User: A phenylalanine sits in a loop of my target, a RelE family toxin of a type II toxin-antitoxin system from an unclassified Thioalkalivibrio. I want to follow substitutions in a nanobody against this protein.

The target sequence is: MDARDGAFVMLPVGKPFSTLFFVYRLNYKKSALKCLARMPRGERQRVTGALSRLARDPDEPALDVRPLQGREGYRLRIGRWRVLFRRQDDDLIILVLDAGARGGIYK

The starting nanobody is: QVQLQESGGGLVQPGGSLRLSCAASGSISKIIAMGWYRQAPGKQRELVAAINSRGVTIYADSVKGRFTISRDNAKNTVYLQMNSLKPEDTAVYYCTATKPSTRETYWGQGTQVTVSS

In silico complex, binder last:
């Protein structure tokens, strides 16, 4: 049985639910928002696209996700960009803690 | 490992009501959804209702307006209030719980609901 069978619920007529049953809400800290705002537009679209995929399935194999060393949370890599996040599975929330270019965000 | 214990099934007349309960125990952290499936003889198992950790619910069209799913977060227990029961609701009802890691789904052993005209 496909574990994702209940991920989408369509209204009888018209629009699919924009809040999917298994989809995480993305909540951003200010530092992450500031970094996103300063990214070149094309790179920002790639990063926000990857975050959308993360929210739909934080265990998606194609996403480059690794646990952080010595602290709680994870790192998502998109090209030269890294996004630090935590999963609050009990609430279906991904808390985006910080973002930055390689080497500039692990401090 | 998650263990699911259903209760509340039984025999009921058409138009009657039953309330199913399902308590989750074991490794219950990270359960993001609980729900109910049912299977009538000779039919495929089908989703009846589910509720996620934010309280969002989904229902099969055949039960909308008659069945209500709810969850007690403190007890990791899900309930299915079944009103206006029809003979076609006769089935084994299975509780489910889903974890996010691999969308891993756990199943109870089922509880029989019989609606007899």
């Amino acid at each position: 049985m496909d574990a994702r069978d209940g991920a989408f619920v369509m209204l009888p007529v018209g629009k699919p639910f924009s809040t999917l049953f298994f989809v995480y809400r993305l909540n951003y800290k200010k530092s992450a928002l500031k970094c996103l705002a300063r990214m070149p537009r094309g790179e920002r679209q790639r990063v926000t696209g990857a975050l959308s995929r993360l929210a739909r399935d934080p265990d998606e194999p194609a996403l480059d996700v690794r646990p952080l060393q010595g602290r709680e949370g994870y790192r998502l890599r998109i090209g030269r960009w890294r996004v630090l996040f935590r999963r609050q599975d009990d609430d279906l929330i991904i808390l985006v803690l910080d973002a930055g270019a390689r080497g500039g965000i692990y401090k | 490992q998650v263990q699911l214990q259903e209760s509340g099934g039984g025999l009921v007349q058409p138009g009657g009501s039953l309330r199913l309960s399902c308590a989750a125990s074991g490794s219950i952290s990270k359960i993001i959804a609980m729900g109910w499936y049912r299977q009538a003889p000779g039919k495929q198992r089908e989703l009846v209702a589910a509720i996620n950790s934010r309280g969002v619910t989904i229902y099969a069209d055949s039960v909308k307006g008659r069945f209500t799913i709810s969850r007690d977060n403190a007890k990791n227990t899900v309930y299915l209030q079944m009103n206006s029961l029809k003979p076609e609701d006769t089935a084994v009802y299975y509780c489910t719980a889903t974890k996010p890691s691999t969308r891993e789904t756990y199943w109870g052993q089922g509880t029989q609901v019989t609606v007899s005209s």

Expert: Nothing here is measured in a lab: the structures are computed, and each effect is judged from how a prediction rates the interface. Numbering runs sequentially along each chain, without an antibody scheme. Each step is compared with the working design, the best so far, which is initially your starting nanobody.

User: Characterise the predicted binding outcome of changing the binder's proline 100 to tyrosine.

Expert: Pro100 is in CDR3. Its contacts are unknown, because the starting nanobody cannot be placed reliably on the target. Predicted binding is essentially unchanged. The aromatic ring brings no clearer placement, and the working design keeps proline.

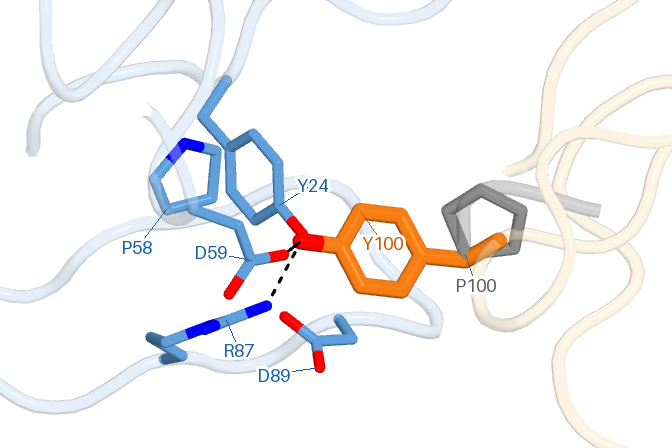
Proline 100 to tyrosine near target Tyr24, Asp59 and Arg87, with the old binder overlaid on the new pose, the old side chain gray, the new one orange and target residues blue. Dashes in these pictures mark polar contacts in a single prediction; the text goes by what most predictions agree on, which may be fewer bonds.

User: What happens to predicted affinity with asparagine 52 to leucine plus proline 100 to histidine?

Expert: Neither Asn52, in CDR2, nor Pro100 has known partners. Predicted affinity falls. The placement stays uncertain and the two effects cannot be separated, so both substitutions are dropped.

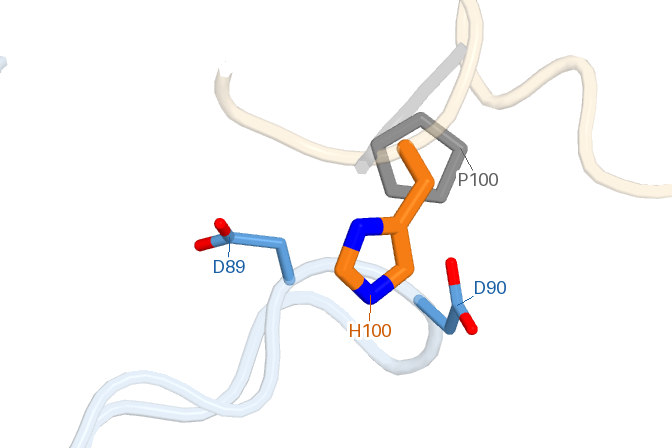
Proline 100 to histidine near target Asp89 and Asp90, with the old binder overlaid on the new pose.

User: Is lysine 30 to threonine expected to make this a better binder?

Expert: Lys30 lies in CDR1, with no contacts that can be assigned. The prediction is a worse binder. Threonine gives up both length and positive charge, but without a trustworthy complex it is unclear which matters.

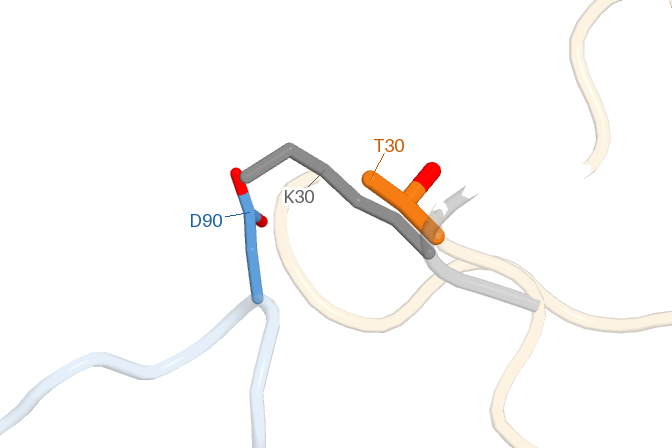
Lysine 30 to threonine near target Asp90, with the old binder overlaid on the new pose.

User: Is the nanobody predicted to bind better or worse after asparagine 52 to glutamate and serine 53 to lysine?

Expert: These CDR2 neighbours are small and polar, and their partners are unresolved. Binding is expected to be worse. Two longer, charged side chains leave the docking uncertain, and neither can be blamed individually.

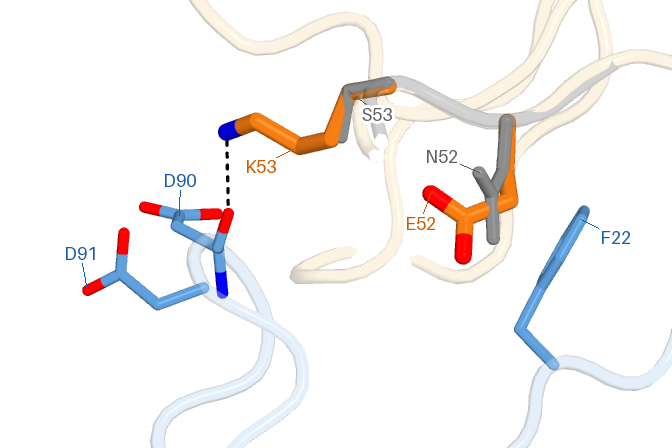
Asparagine 52 to glutamate and serine 53 to lysine near target Phe22, Asp90 and Asp91, with the old binder overlaid on the new pose.

User: Does the asparagine 52 to tyrosine variant outperform the working design?

Expert: This tests Asn52 alone, still without known contacts. The variant underperforms in the prediction and has no dependable pose. The position may need a compact amide more than it needs added surface.

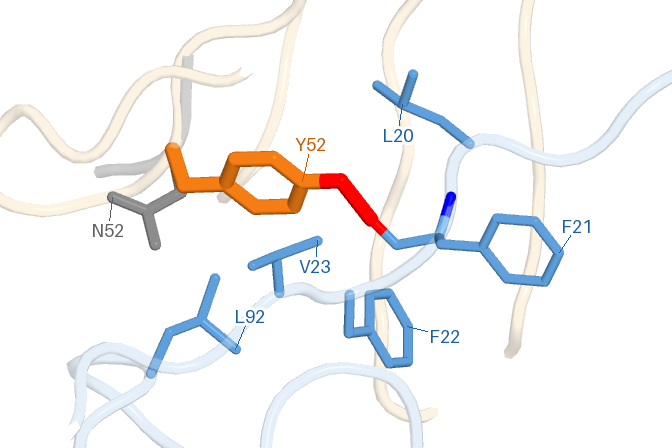
Asparagine 52 to tyrosine near target Phe21, Phe22 and Leu92, with the old binder overlaid on the new pose.

User: How does asparagine 52 to proline affect the modelled bound state?

Expert: The starting point is the same unplaced Asn52. The modelled bound state is destabilised, and its geometry remains unsettled. Proline is compact, so bulk cannot be the whole story. Every replacement tried here loses the side-chain amide, which suggests that its hydrogen bonding matters.

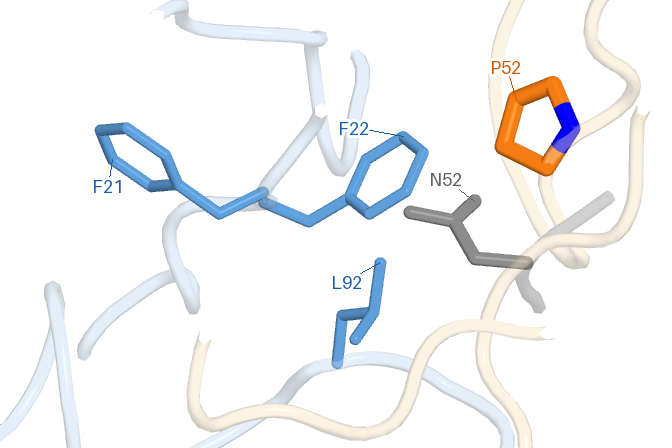
Asparagine 52 to proline, with target Phe21, Phe22 and Leu92.

User: Characterise the outcome of isoleucine 58 to glycine.

Expert: Ile58 is a hydrophobic CDR2 residue whose partners are undetermined. Predicted binding is impaired, again without a reliable complex. Glycine removes the side chain and loosens the backbone, and either could be costly.

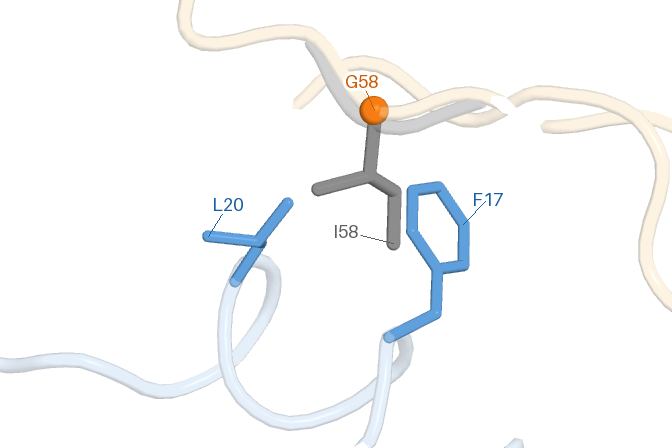
Isoleucine 58 to glycine near target Phe17 and Leu20, with the old binder overlaid on the new pose.

User: What happens to computed affinity with serine 101 to glutamate?

Expert: Ser101, in CDR3, has no established contact. Computed affinity falls. The placement is too uncertain to say what the new negative charge meets, so serine stays.

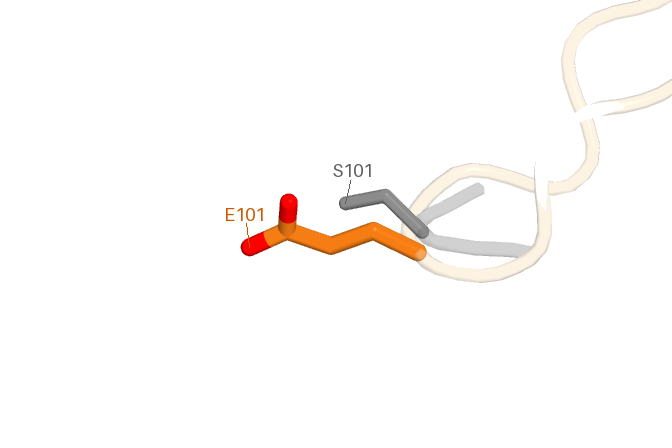
Serine 101 to glutamate, with the old binder overlaid on the new pose and no target residue close enough to draw.

User: Is arginine 54 to serine predicted to make a better binder?

Expert: Arg54 is in CDR2, and its partners are also unknown at this stage. The prediction is a worse binder. Serine sacrifices reach and charge, though no credible pose shows what is lost. The working design is still the starting sequence.

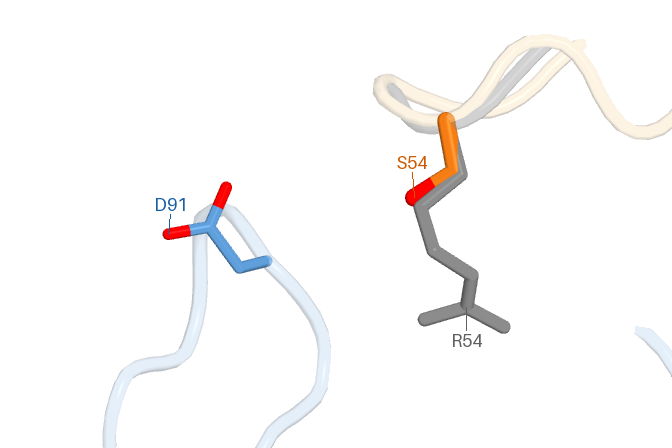
Arginine 54 to serine near target Asp91, with the old binder overlaid on the new pose.

User: Is the nanobody expected to bind better or worse after serine 101 to proline?

Expert: Ser101 still has no assignable partner. Binding is predicted to be better, and proline enters the working design. The nanobody now has a credible placement, with Pro101 resting against Asp59 in a target loop. Proline may hold CDR3 in a suitable shape, whereas glutamate would offer no such restraint and could be repelled by that aspartate.

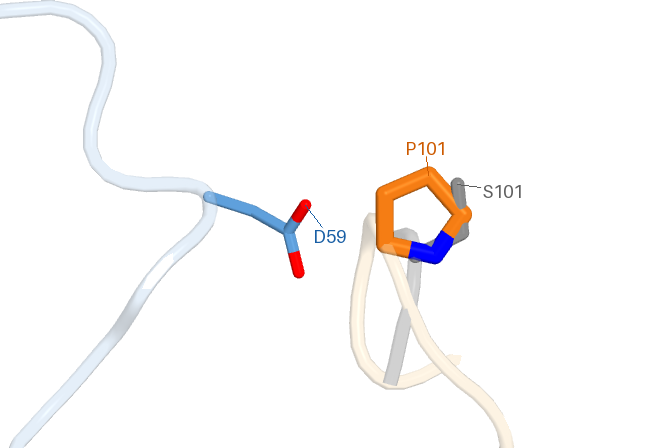
Serine 101 to proline, with target Asp59.

User: Does a variant with alanine 50 to tyrosine and isoleucine 58 to valine outperform that design?

Expert: Both are in CDR2. Ala50 touches the target's Phe21, and Ile58 lies against its Phe17 and Phe21. The variant is predicted to underperform by a wide margin, and the reliable placement disappears. Tyrosine may crowd the space that Phe21 occupies, while valine shortens a hydrophobic contact. Either or both could be responsible, and neither is kept.

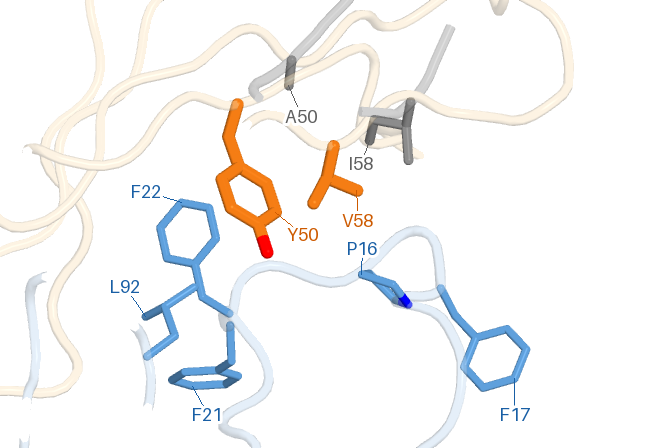
Alanine 50 to tyrosine and isoleucine 58 to valine, with target Phe17, Phe21 and Phe22.

User: What is the impact of serine 53 to alanine on the modelled bound state?

Expert: Ser53 hydrogen bonds to the backbone of target Asp89 and Asp90, and packs against Asp90. The modelled bound state is stabilised, so alanine is carried forward. Ala53 gives up those hydrogen bonds but nestles against target Asp90, Asp91 and Leu92. A snug methyl group seems worth more here than a hydroxyl, which must shed water to make its bonds.

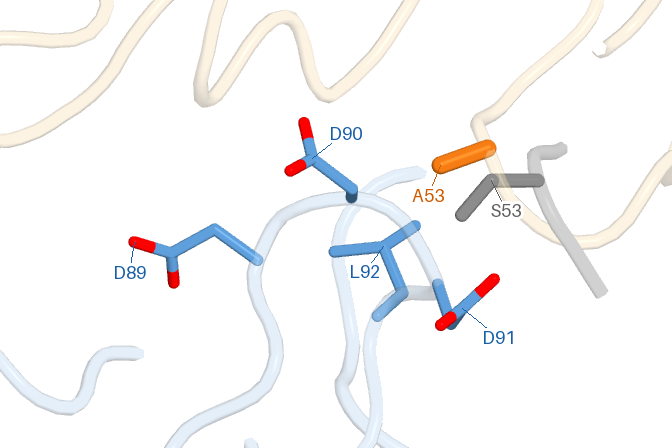
Serine 53 to alanine, with target Asp89, Asp90, Asp91 and Leu92.

User: Characterise the outcome of valine 56 to tyrosine together with glutamate 104 to leucine.

Expert: Val56, in CDR2, only grazes target Phe21, and Glu104, in CDR3, has no consistent partner. Predicted binding improves, and both substitutions join the working design. Tyr56 now packs against Phe21, while Leu104 reaches target Phe8. Each offers more nonpolar surface to an aromatic ring, a plausible benefit, but the credit cannot be divided.

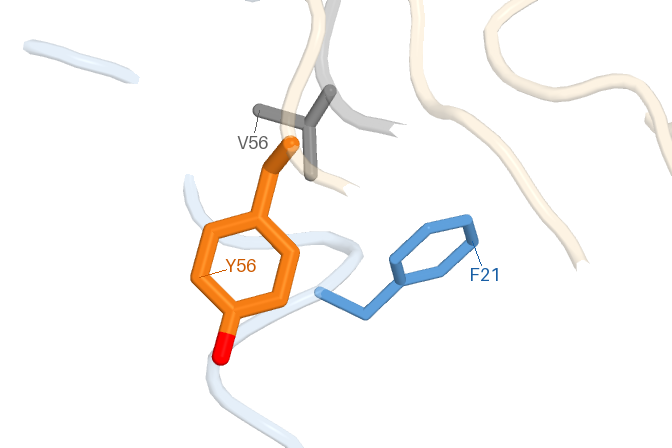
Valine 56 to tyrosine, with target Phe21.

User: What happens to predicted affinity with arginine 54 to glutamine?

Expert: The binder's Arg54 hydrogen bonds to the backbone of target Val23 and Leu92. It also lies against Asp91, Leu92 and Arg25, despite sharing the last one's positive charge. Predicted affinity falls steeply, and the nanobody can no longer be placed with confidence, so arginine stays. Glutamine, like serine earlier, probably cannot reproduce the reach and multiple hydrogen bonds of arginine. Those appear to outweigh any repulsion from Arg25.

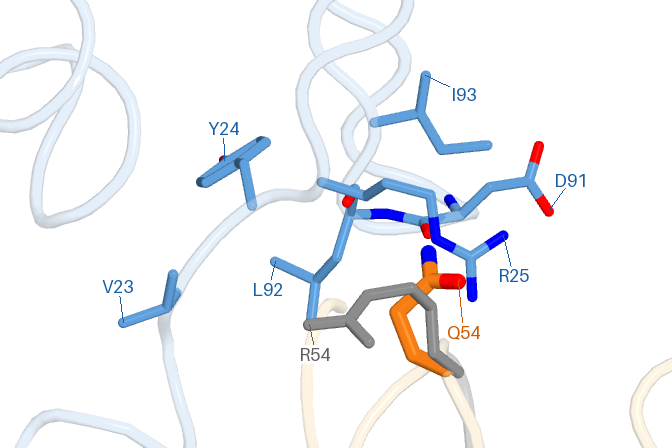
Arginine 54 to glutamine near target Val23, Arg25, Asp91 and Leu92, with the variant overlaid on the earlier design's pose.

User: Is threonine 102 to asparagine expected to make a better binder?

Expert: Thr102, in CDR3, makes no persistent contact with the target. The prediction is a better binder, and the working design takes asparagine. Asn102 has no persistent contact either. The pose shifts, and the binder's Tyr37 loses its contact with target Pro12. The contacts do not explain the gain, though an effect on loop shape is possible.

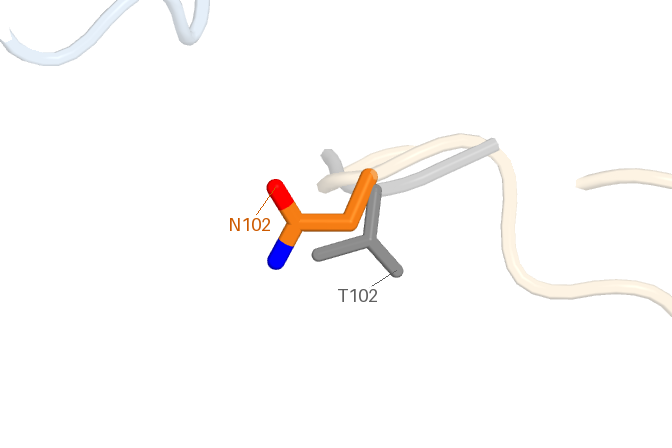
Threonine 102 to asparagine, with no target residue close enough to draw.

User: Is the nanobody predicted to bind better or worse after isoleucine 58 to lysine and leucine 104 to isoleucine?

Expert: Ile58 packs against target Phe21, while Leu104 by now has no regular partner. Binding is expected to be worse, so neither substitution is kept. Lys58 still touches Phe21, and Ile104 finds no lasting contact. However, the pose moves, the binder's Tyr56 comes away from Phe21, and its Arg54 sits close to the like-charged target Arg25. Lysine may disturb the hydrophobic cluster around Phe21, though a contribution from position 104 cannot be excluded.

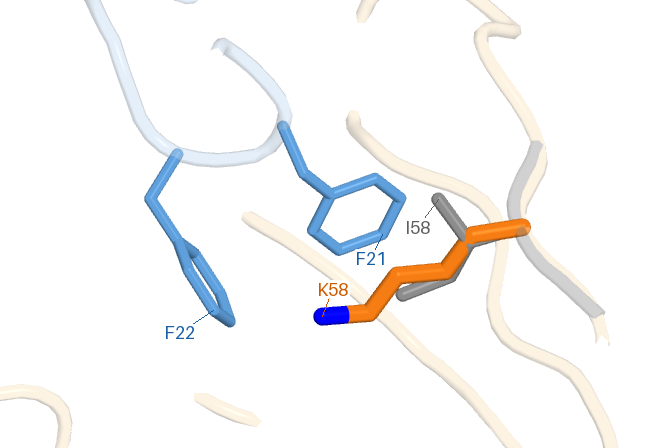
Isoleucine 58 to lysine near target Phe21 and Phe22, with the old binder overlaid on the new pose.

User: Which design is best overall?

Expert: The one combining serine 53 to alanine, valine 56 to tyrosine, serine 101 to proline, threonine 102 to asparagine and glutamate 104 to leucine. It is predicted to bind far better than the start, with a confidently modelled interface.

Its sequence is: QVQLQESGGGLVQPGGSLRLSCAASGSISKIIAMGWYRQAPGKQRELVAAINARGYTIYADSVKGRFTISRDNAKNTVYLQMNSLKPEDTAVYYCTATKPPNRLTYWGQGTQVTVSS

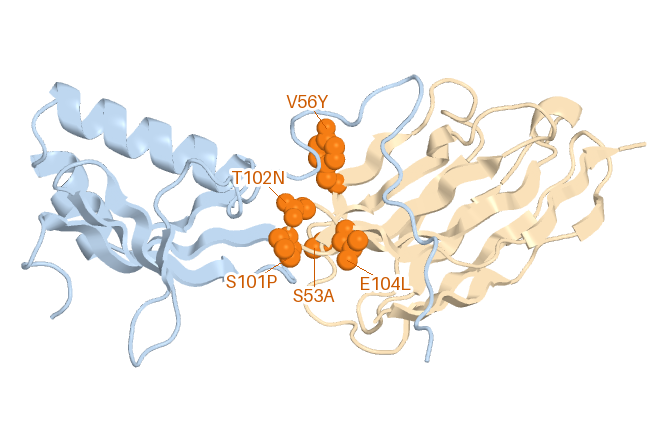
The whole final complex, with the target pale blue, the binder pale orange and the side chains that differ from the start as orange spheres.

User: What does this target want from a binder?

Expert: The predictions favor a close fit around the target's Phe21, supplied by the binder's small Ala33 and Ala50, aromatic Tyr56 and hydrophobic Ile58. Asn52 also touches that ring and hydrogen bonds to the backbone of Phe21. The neighbouring target Phe22 is covered by the binder's Ile32, Thr98 and Arg103, and Arg103 also bonds to the backbone of target Arg56. Of these, Ile32, Ala33, Thr98 and Arg103 are never varied, so their preferences are untested.

Along the target loop from Asp89 to Asp91 and the adjoining Leu92, the predictions favor a small nonpolar residue at binder position 53 and lysine at 30, which packs against Asp89 and bonds to Asp90 through its own backbone. They strongly favor arginine at 54, bridging the backbone of target Val23 and Leu92. In CDR3, they favor proline at 101, against target Asp59, and asparagine at 102, for reasons that remain unclear.

They argue against replacing Asn52 or Arg54, trading Lys30 for threonine, stripping the side chain from 58, or putting glutamate at 101. Bulk at 50 and charge at 58 also look unfavorable, although each is seen only alongside another substitution.